# Fitting an antibody to a Tenacibaculum lipocalin-like protein

A phenylalanine sits between two glutamates on one strand of our target, a lipocalin-like domain-containing protein from Tenacibaculum. It belongs to a site that mixes greasy strand residues with charged loops. Every structure and binding outcome here comes from computation, not measurement.

Target sequence: MKRVIILLFLMLGTTSLSYSQELKTLVSGKWFVDSMKIGDEKFEFSDGKNWLELSPDGRYQVMMSNKEESGTWKLIAGAKELEFDNESFEENLKIEKITETMLLVSARNKETIYTMWLKK

Starting antibody Fv: VH: QVHLVQSGAEVKEPGSSVTVSCKASGGTLDNLVISWVRQAPGQGLEWMGGIDTDSGTATSAQRFQGRVTFTADESTTTVYMDLSSLRSDDTAVYYCARSIANLILKRLREHFFVFLSWGQGTLVTVSS VL: EIVMTQSPATLSLSSGERATLSCRASRSINSRVAWYQQKPGQAPRLLIYDASVRATGFSARFAGSGSGTEFTLTISSLQSEDSAIYYCQQYYDTGPLTFGQGTKVEIK

Structure prediction before any mutation:
């Protein structure tokens, strides 16, 4: 009884960590902003000057509109969200879609949905 | 689409002040970022500054600092430009124009100063 | 401040001809250029941003190109409704934002 309970607990914990590590591996890296949608208005960013780098060690760097910032990030795997230190981002970024080459994230501000397409 | 409607034409004396209003309607109004651009008769376009109504932050071009004030009334979705100490070379059509802010990166909140919507313009004539 | 210099000042062409408008920045601004069309008695209207991305409502006859300091607006087959003044604008540096002096396009 005790050994079965411990094994079941370890299996559930191991499954959550494996999912979280797989998603973190996929999210980590340098992502270039391709386009952004603000409500119904879409904007393209083609010059390679806007990017977000997510290091596996929990650091990030970002370049946007000739301004740069750095800080810490973490993955909230169960919610599929990226959390940044509060000074850098207003809300968590929700991961809407991710592949090895594409990352689609969104955030809400008031009634407006902001969506950002990034590529590697 | 956001639509911008400005207050009517004004005739002013030198040394006085003018207030031009810009009312926004339609589209997404949550993050209203308004710039003011003027055009003297037969001349080009000159950016004066603007206001981000979400943050309340106003910016003016250096040549207008001390003379121009931008304010907003969110309850009416209206932005105001106040220009003081008027002189004859302030005679121009004054446009409000909407841009956007990148809010996903709030600490890197940058205004994308591409003017997507323009008001109809307000002629301000300063008699000489 | 970044100076935007447009040429020519006036471009007089026949209907169906190709118009080429130039805009030069006093320093590199990457692709942070917008173009506006202004018809007589009207407000400016966004035509192109990010040097080459066409705004909604303009035909493929309008094309923008360039990066760094040299930018071009091309109208591939002029029509009578294209008579207007065209302004370039940089949005690389906000202290201040600046426009070119304009190029007037006329149909003969």
């Amino acid at each position: 009884m005790k050994r079965v309970i411990i094994l079941l607990f370890l299996m559930l914990g191991t499954t959550s960590l494996s999912y979280s590590q797989e998603l973190k591996t996929l999210v980590s890296g340098k992502w270039f902003v391709d386009s952004m949608k603000i409500g119904d208005e879409k904007f393209e960013f083609s010059d390679g000057k806007n990017w977000l780098e997510l290091s596996p060690d929990g650091r990030y760097q970002v370049m946007m509109s000739n301004k740069e910032e750095s800080g810490t990030w973490k993955l909230i795997a169960g919610a599929k969200e990226l959390e940044f230190d509060n000074e850098s981002f207003e809300e968590n970024l929700k991961i809407e879609k991710i592949t090895e080459t594409m990352l689609l994230v969104s955030a809400r501000n008031k009634e407006t949905i902001y969506t950002m397409w990034l590529k590697k | 689409q956001v639509h911008l409607v400005q207050s009517g034409a004004e005739v002013k004396e030198p040394g006085s002040s003018v207030t031009v209003s810009c009312k926004a309607s339609g589209g997404t109004l949550d993050n209203l970022v308004i710039s003011w651009v003027r055009q003297a008769p037969g001349q080009g376009l000159e950016w004066m500054g603007g206001i981000d109504t979400d943050s309340g932050t106003a910016t003016s071009a250096q040549r207008f600092q001390g003379r121009v004030t931008f304010t907003a009334d969110e309850s009416t979705t209206t932005v105001y430009m106040d220009l003081s100490s008027l002189r004859s070379d302030d005679t121009a059509v004054y446009y409000c124009a909407r841009s956007i802010a990148n809010l996903i990166l709030k600490r890197l909140r940058e205004h994308f100063f591409v003017f997507l919507s323009w008001g109809q313009g307000t002629l301000v004539t300063v008699s000489s | 401040e970044i100076v935007m210099t447009q040429s020519p000042a006036t471009l007089s062409l026949s209907s169906g001809e190709r118009a080429t408008l130039s805009c030069r920045a006093s320093r590199s601004i990457n692709s942070r250029v917008a173009w506006y069309q202004q018809k007589p008695g009207q407000a400016p209207r966004l035509l192109i941003y990010d040097a080459s991305v066409r705004a909604t409502g303009f035909s493929a006859r309008f094309a923008g190109s360039g990066s760094g300091t040299e930018f071009t607006l091309t109208i591939s087959s002029l029509q009578s409704e294209d008579s207007a003044i065209y302004y370039c604008q940089q949005y690389y540096d906000t202290g201040p934002l600046t426009f070119g002096q304009g190029t007037k396009v006329e149909i003969k």

Binder residues are marked HC (heavy chain) or LC (light chain), and unmarked residues, like that phenylalanine, F43, are the target's. Numbering is sequential along each chain. Each round mutates the baseline, the best design so far.

## Round 1: HC N102->P

Q: HC N102, in CDR-H3, rests against M36. Does proline disrupt association with the target?

A: No, predicted association is about the same, and the baseline stays. Proline only grazes M36 and I38, suggesting that the asparagine's amide contributes little here.

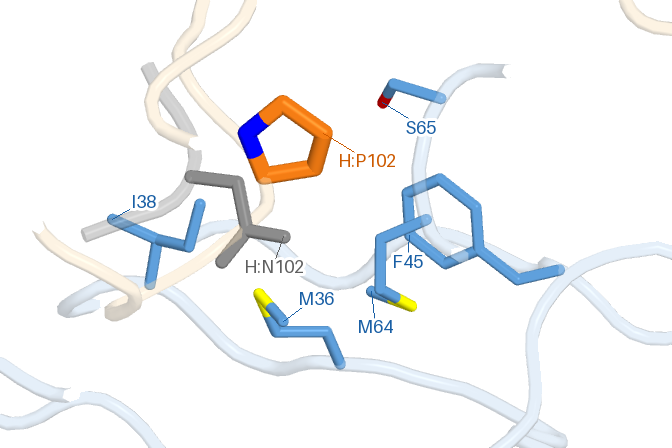
HC N102->P near M36 and I38, with the old side chain gray, the new one orange and target residues blue. Here and below, any dashes link polar atoms that lie close in one sampled model; the discussion ignores those that don't recur across predictions.

## Round 2: HC R109->Y

Q: HC R109, in CDR-H3, just brushes K67. Is tyrosine predicted to strengthen or weaken binding?

A: Weaken it, so the baseline stands. The variant has no reliable pose, which the loss of so faint a contact doesn't explain.

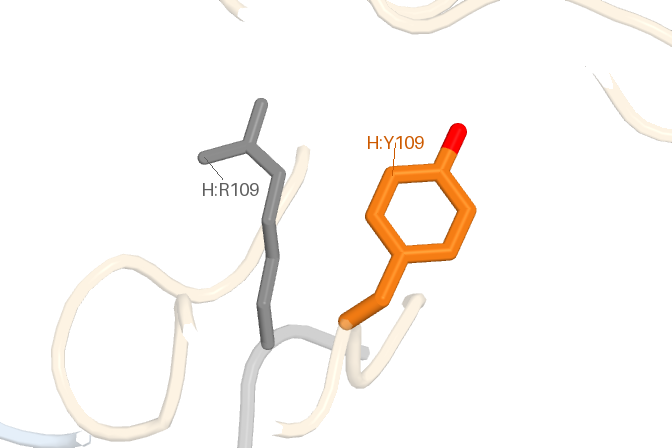
HC R109->Y, with no target residue close enough to draw.

## Round 3: HC E110->D/LC Y49->F

Q: HC E110, in CDR-H3, touches S65 and forms a salt bridge with K67. Framework residue LC Y49 lies against F43 and hydrogen-bonds to the K42 backbone. What is the best estimate for shortening the acid and removing the hydroxyl?

A: Much stronger binding, by this estimate, and the pair becomes the baseline. HC D110 makes no steady contact, while LC F49 stays on F43. The pose shifts: HC Q1, HC K106 and LC N30 gain hydrogen bonds to D40, N86 and N66 respectively, and HC N31 loses its bond to Y114. Shedding the old polar links may permit a better fit, but neither mutation can be credited alone.

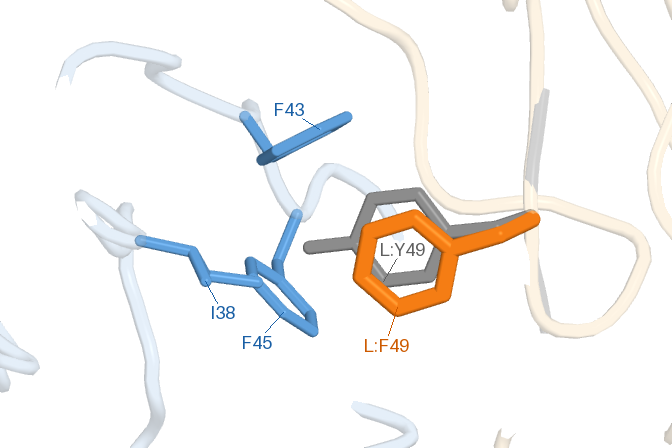
LC Y49->F near I38, F43 and F45, with the old binder laid onto the new pose.

## Round 4: HC R109->H/LC F49->Y

Q: HC R109 now forms a salt bridge with E90, and LC F49 leans on F43. Do histidine and the restored tyrosine disrupt association?

A: Yes, predicted association is badly disrupted, and we keep the baseline. No dependable pose emerges. Shorter and mostly neutral, histidine is a poor substitute in a salt bridge, though the returning hydroxyl could also be responsible.

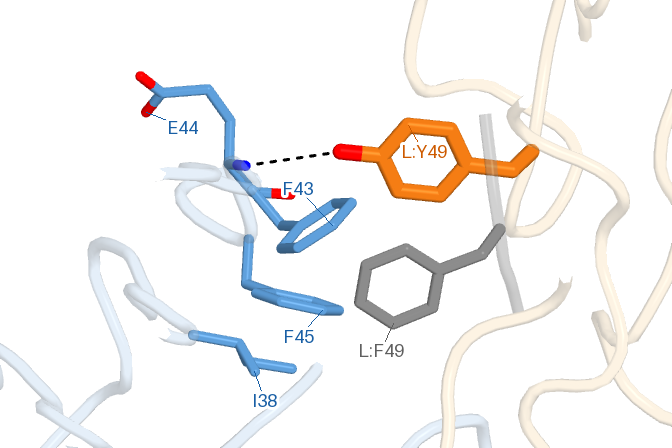
LC F49->Y near I38, F43, E44 and F45.

## Round 5: HC L103->T

Q: HC L103, in CDR-H3, packs against M36 and Y114. Is threonine predicted to strengthen or weaken binding?

A: Strengthen it, giving a new baseline. Threonine only skims M64, S65, N109 and Y114. Elsewhere, HC R98 gains a hydrogen bond to T112, HC N31 meets E111, and HC K106 replaces HC R107 as E87's salt-bridge partner. A smaller, polar side chain may let the loop settle better on this partly polar surface.

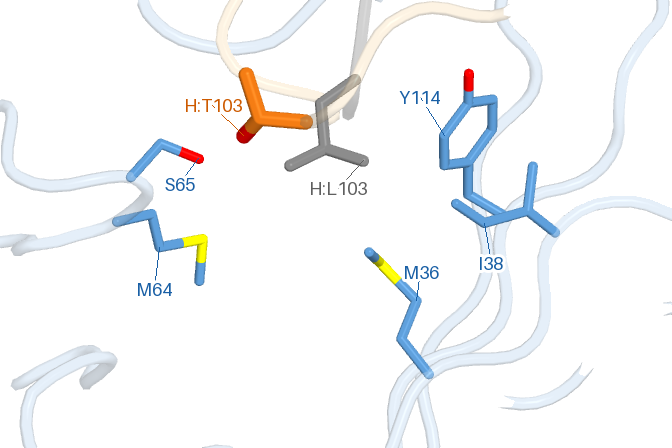
HC L103->T near M36, M64, S65 and Y114.

## Round 6: HC N31->Y

Q: HC N31, in CDR-H1, nestles against K110 and E111, hydrogen-bonding to the latter. Would tyrosine strengthen, weaken or preserve binding?

A: Greatly weaken it, by this estimate, so the baseline holds. The pose becomes uncertain. A bulky ring probably cannot follow this charged loop as closely as a compact amide does.

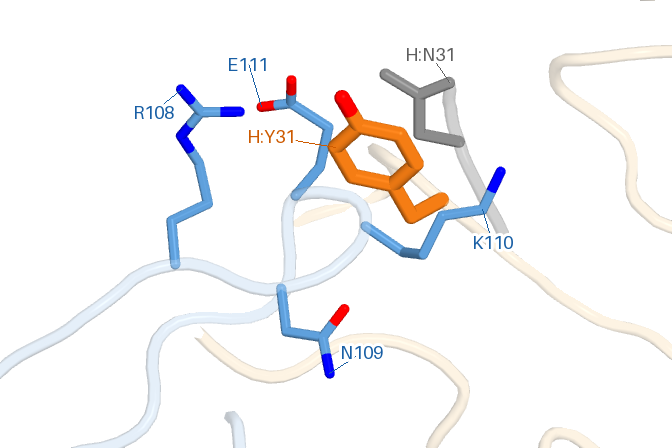
HC N31->Y near K110 and E111, with the variant laid onto the earlier design's pose.

## Round 7: HC I100->Y

Q: HC I100, in CDR-H3, makes a hydrophobic contact with I38. Does tyrosine disrupt association?

A: Yes, severely in the prediction, and the mutation is dropped. The model finds no convincing placement. The space beside I38 may be shaped for isoleucine and unable to take a ring.

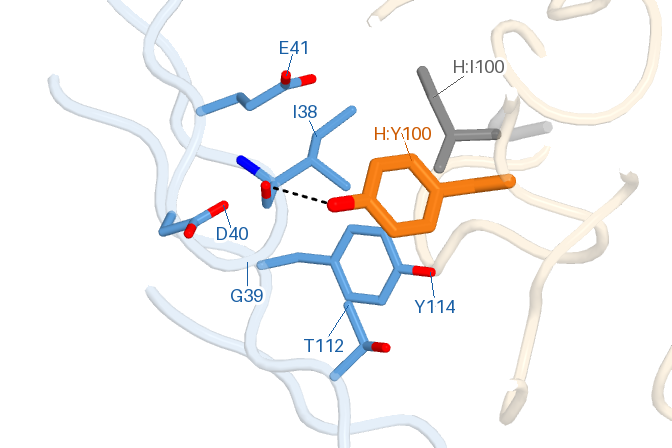
HC I100->Y near I38, T112 and Y114.

## Round 8: LC R54->Q

Q: LC R54, in CDR-L2, holds E44 through a salt bridge and a hydrogen bond between backbones. Is glutamine predicted to strengthen or weaken binding?

A: Weaken it sharply, leaving the baseline in place. No trustworthy pose remains. Glutamine could still make the backbone bond, so the lost positive charge is the likelier cause.

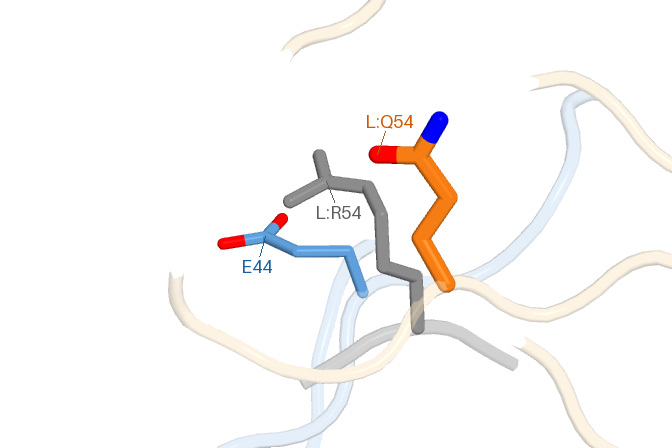
LC R54->Q beside E44.

## Round 9: HC T103->G/LC F49->Y

Q: HC T103 lightly touches M64, S65, N109 and Y114, while LC F49 now contacts M36, I38 and F43. What is the best estimate for glycine and tyrosine together?

A: Far weaker binding, by this estimate, and neither is kept. The pose shifts, with HC G103 hydrogen-bonding through its backbone to N109. LC Y49 regains its bond to the K42 backbone and keeps F43, but leaves M36 and I38. Glycine may loosen the loop, or the hydroxyl may favor a poorer pose; this round cannot separate the two.

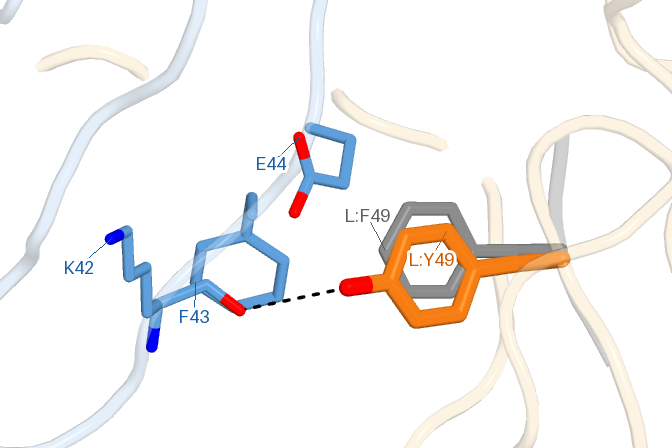
LC F49->Y near K42, F43 and E44, with the old binder laid onto the new pose.

## Round 10: HC L108->G/LC A55->I

Q: HC L108, in CDR-H3, lies against K67, and LC A55, in CDR-L2, against F43. Does shrinking one and enlarging the other disrupt association?

A: Yes, the predicted disruption is large, and the baseline is unchanged. Glycine has no stable target contact, while isoleucine still touches F43. The HC N31 contact with E111 and the HC R98 bond to T112 disappear. Lost packing on lysine's hydrocarbon stem or crowding at F43 could each be responsible.

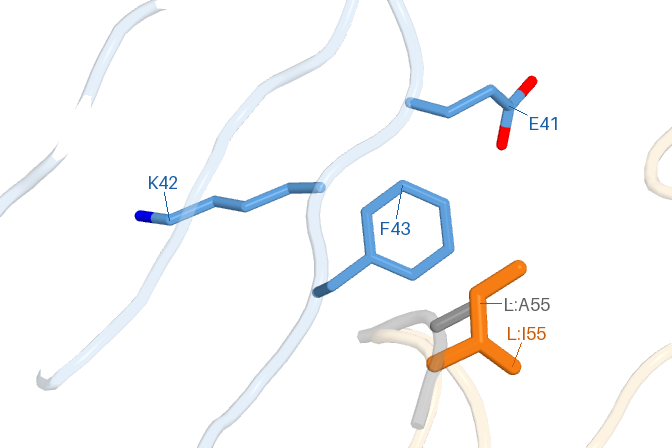
LC A55->I near E41, K42 and F43.

## Round 11: HC I100->L

Q: HC I100 sits against I38. Is its isomer, leucine, predicted to strengthen or weaken binding?

A: Weaken it substantially, so isoleucine stays. Leucine still reaches I38, but HC R98 lets go of T112, HC N31 leaves E111, and HC D30 comes close to the like-charged E111. Together with the tyrosine result, this suggests that the position needs isoleucine's shape as well as its hydrophobicity.

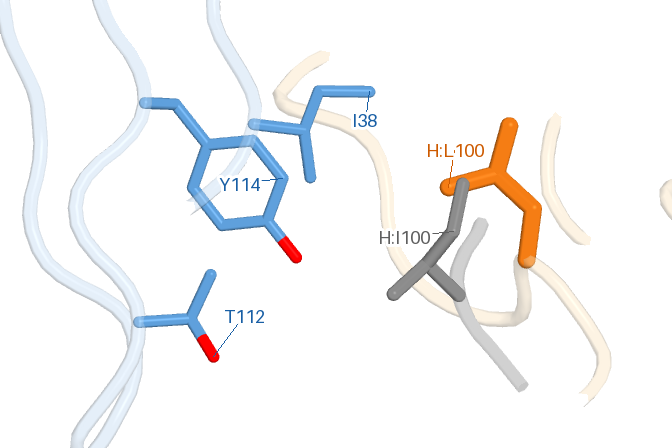
HC I100->L near I38, T112 and Y114.

## Round 12: LC V53->I

Q: LC V53, in CDR-L2, tucks against F43 and F45. Would isoleucine strengthen, weaken or preserve binding?

A: Weaken it heavily, by this estimate, and valine remains. The variant cannot be placed with confidence. The fit against these rings may be too snug for one more carbon.

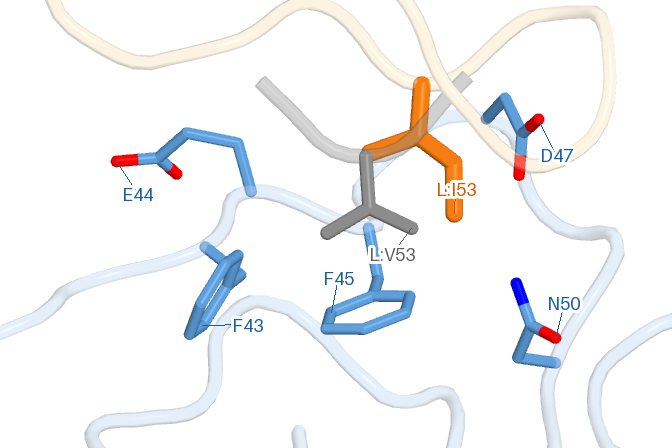
LC V53->I near F43, E44 and F45.

## Round 13: HC T103->I

Q: HC T103 has only glancing contacts with M64, S65, N109 and Y114. Does isoleucine, branched like threonine but larger and nonpolar, disrupt association?

A: Yes, the modelled association suffers greatly, and we keep threonine. Isoleucine packs against Y114, but the same links to T112 and E111 are lost as in round 11. Since leucine also trails threonine, small size or polarity seems to matter more here than hydrophobic packing.

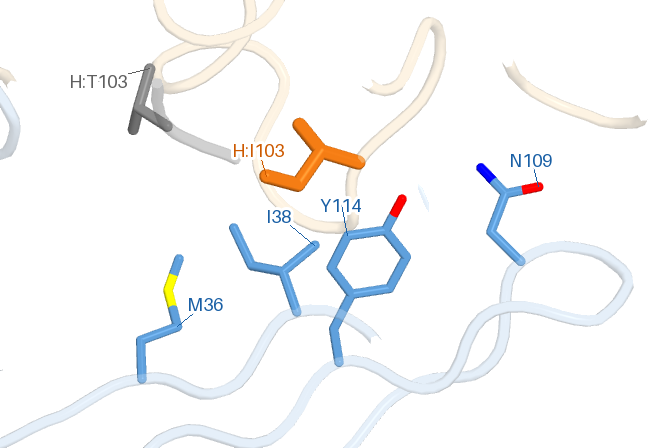
HC T103->I near M36, I38, N109 and Y114, with the old binder laid onto the new pose.

## Round 14: LC F49->E

Q: LC F49 contacts M36, I38 and F43. Is glutamate predicted to strengthen or weaken binding?

A: Weaken it by a wide margin, so the baseline carries on. No credible pose is found. Burying a charge against this greasy patch is probably costly.

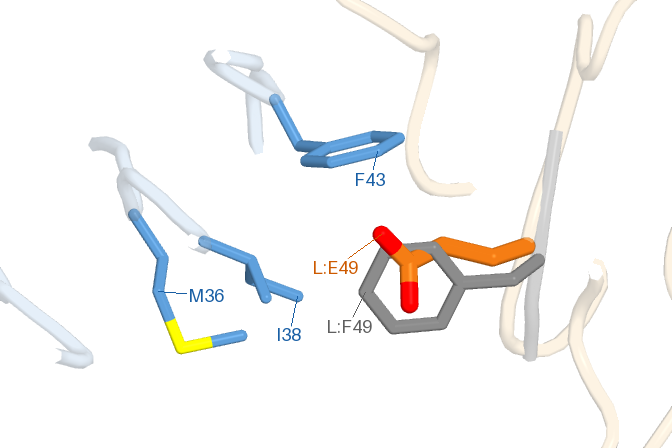
LC F49->E near M36, I38 and F43, with the variant laid onto the earlier design's pose.

## Round 15: HC N102->P

Q: In the current baseline, HC N102 grazes M36 and S65. Would proline strengthen, weaken or preserve binding in this setting?

A: Strengthen it, by this estimate, and it joins the baseline. Proline touches M36, I38 and S65 only lightly. However, HC T103 now hydrogen-bonds to S65 and HC R107 to N86, while HC F112 leaves N109 and K110. Proline restricts the backbone and may position the neighboring threonine, which was absent when the same mutation made little difference in round 1.

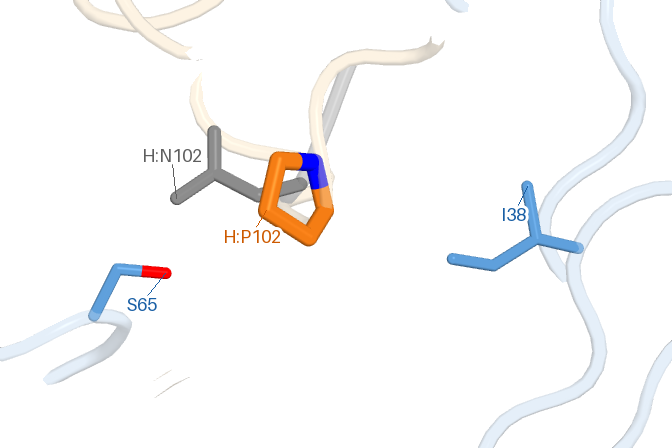
HC N102->P near I38 and S65.

## The resulting design

The best design carries HC N102->P/HC L103->T/HC E110->D/LC Y49->F. It is predicted to bind far better than the start, with a confidently modelled interface.

Final sequence: VH: QVHLVQSGAEVKEPGSSVTVSCKASGGTLDNLVISWVRQAPGQGLEWMGGIDTDSGTATSAQRFQGRVTFTADESTTTVYMDLSSLRSDDTAVYYCARSIAPTILKRLRDHFFVFLSWGQGTLVTVSS VL: EIVMTQSPATLSLSSGERATLSCRASRSINSRVAWYQQKPGQAPRLLIFDASVRATGFSARFAGSGSGTEFTLTISSLQSEDSAIYYCQQYYDTGPLTFGQGTKVEIK

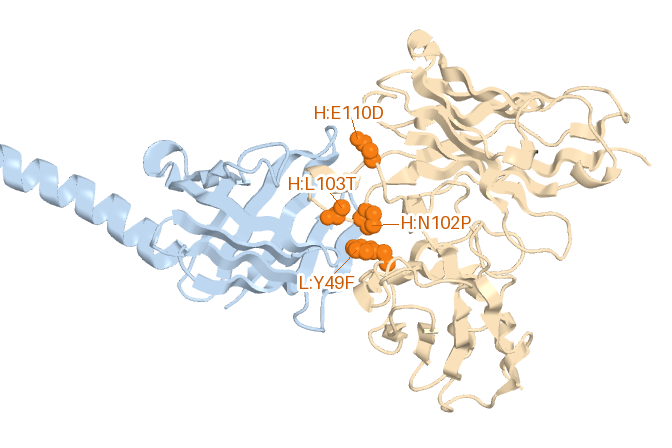
The whole final complex, with the target pale blue, the binder pale orange and side chains that differ from the start as orange spheres.

## What this target wants

The predictions favor close-fitting nonpolar side chains on the strands. LC F49, LC V53 and LC A55 surround F43, and HC I100 meets I38. HC I104 and HC L105, never mutated here, cover the patch around M64.

Around that core, they favor complementary charges: LC R54 for E44, HC R109 for E90, and, though untested, HC K106 for E87 and HC R107 for E69. HC D52 and HC D110 both pair with K110 in the final model. Compact polar residues suit HC 31 and HC 103, the latter ideally a threonine preceded by proline.

The predictions argue against a charge at LC 49, rings at HC 31 or HC 100, larger hydrophobes at HC 103, and replacing LC R54 or HC R109. Even conservative swaps at HC I100 and LC V53 carry a large predicted cost.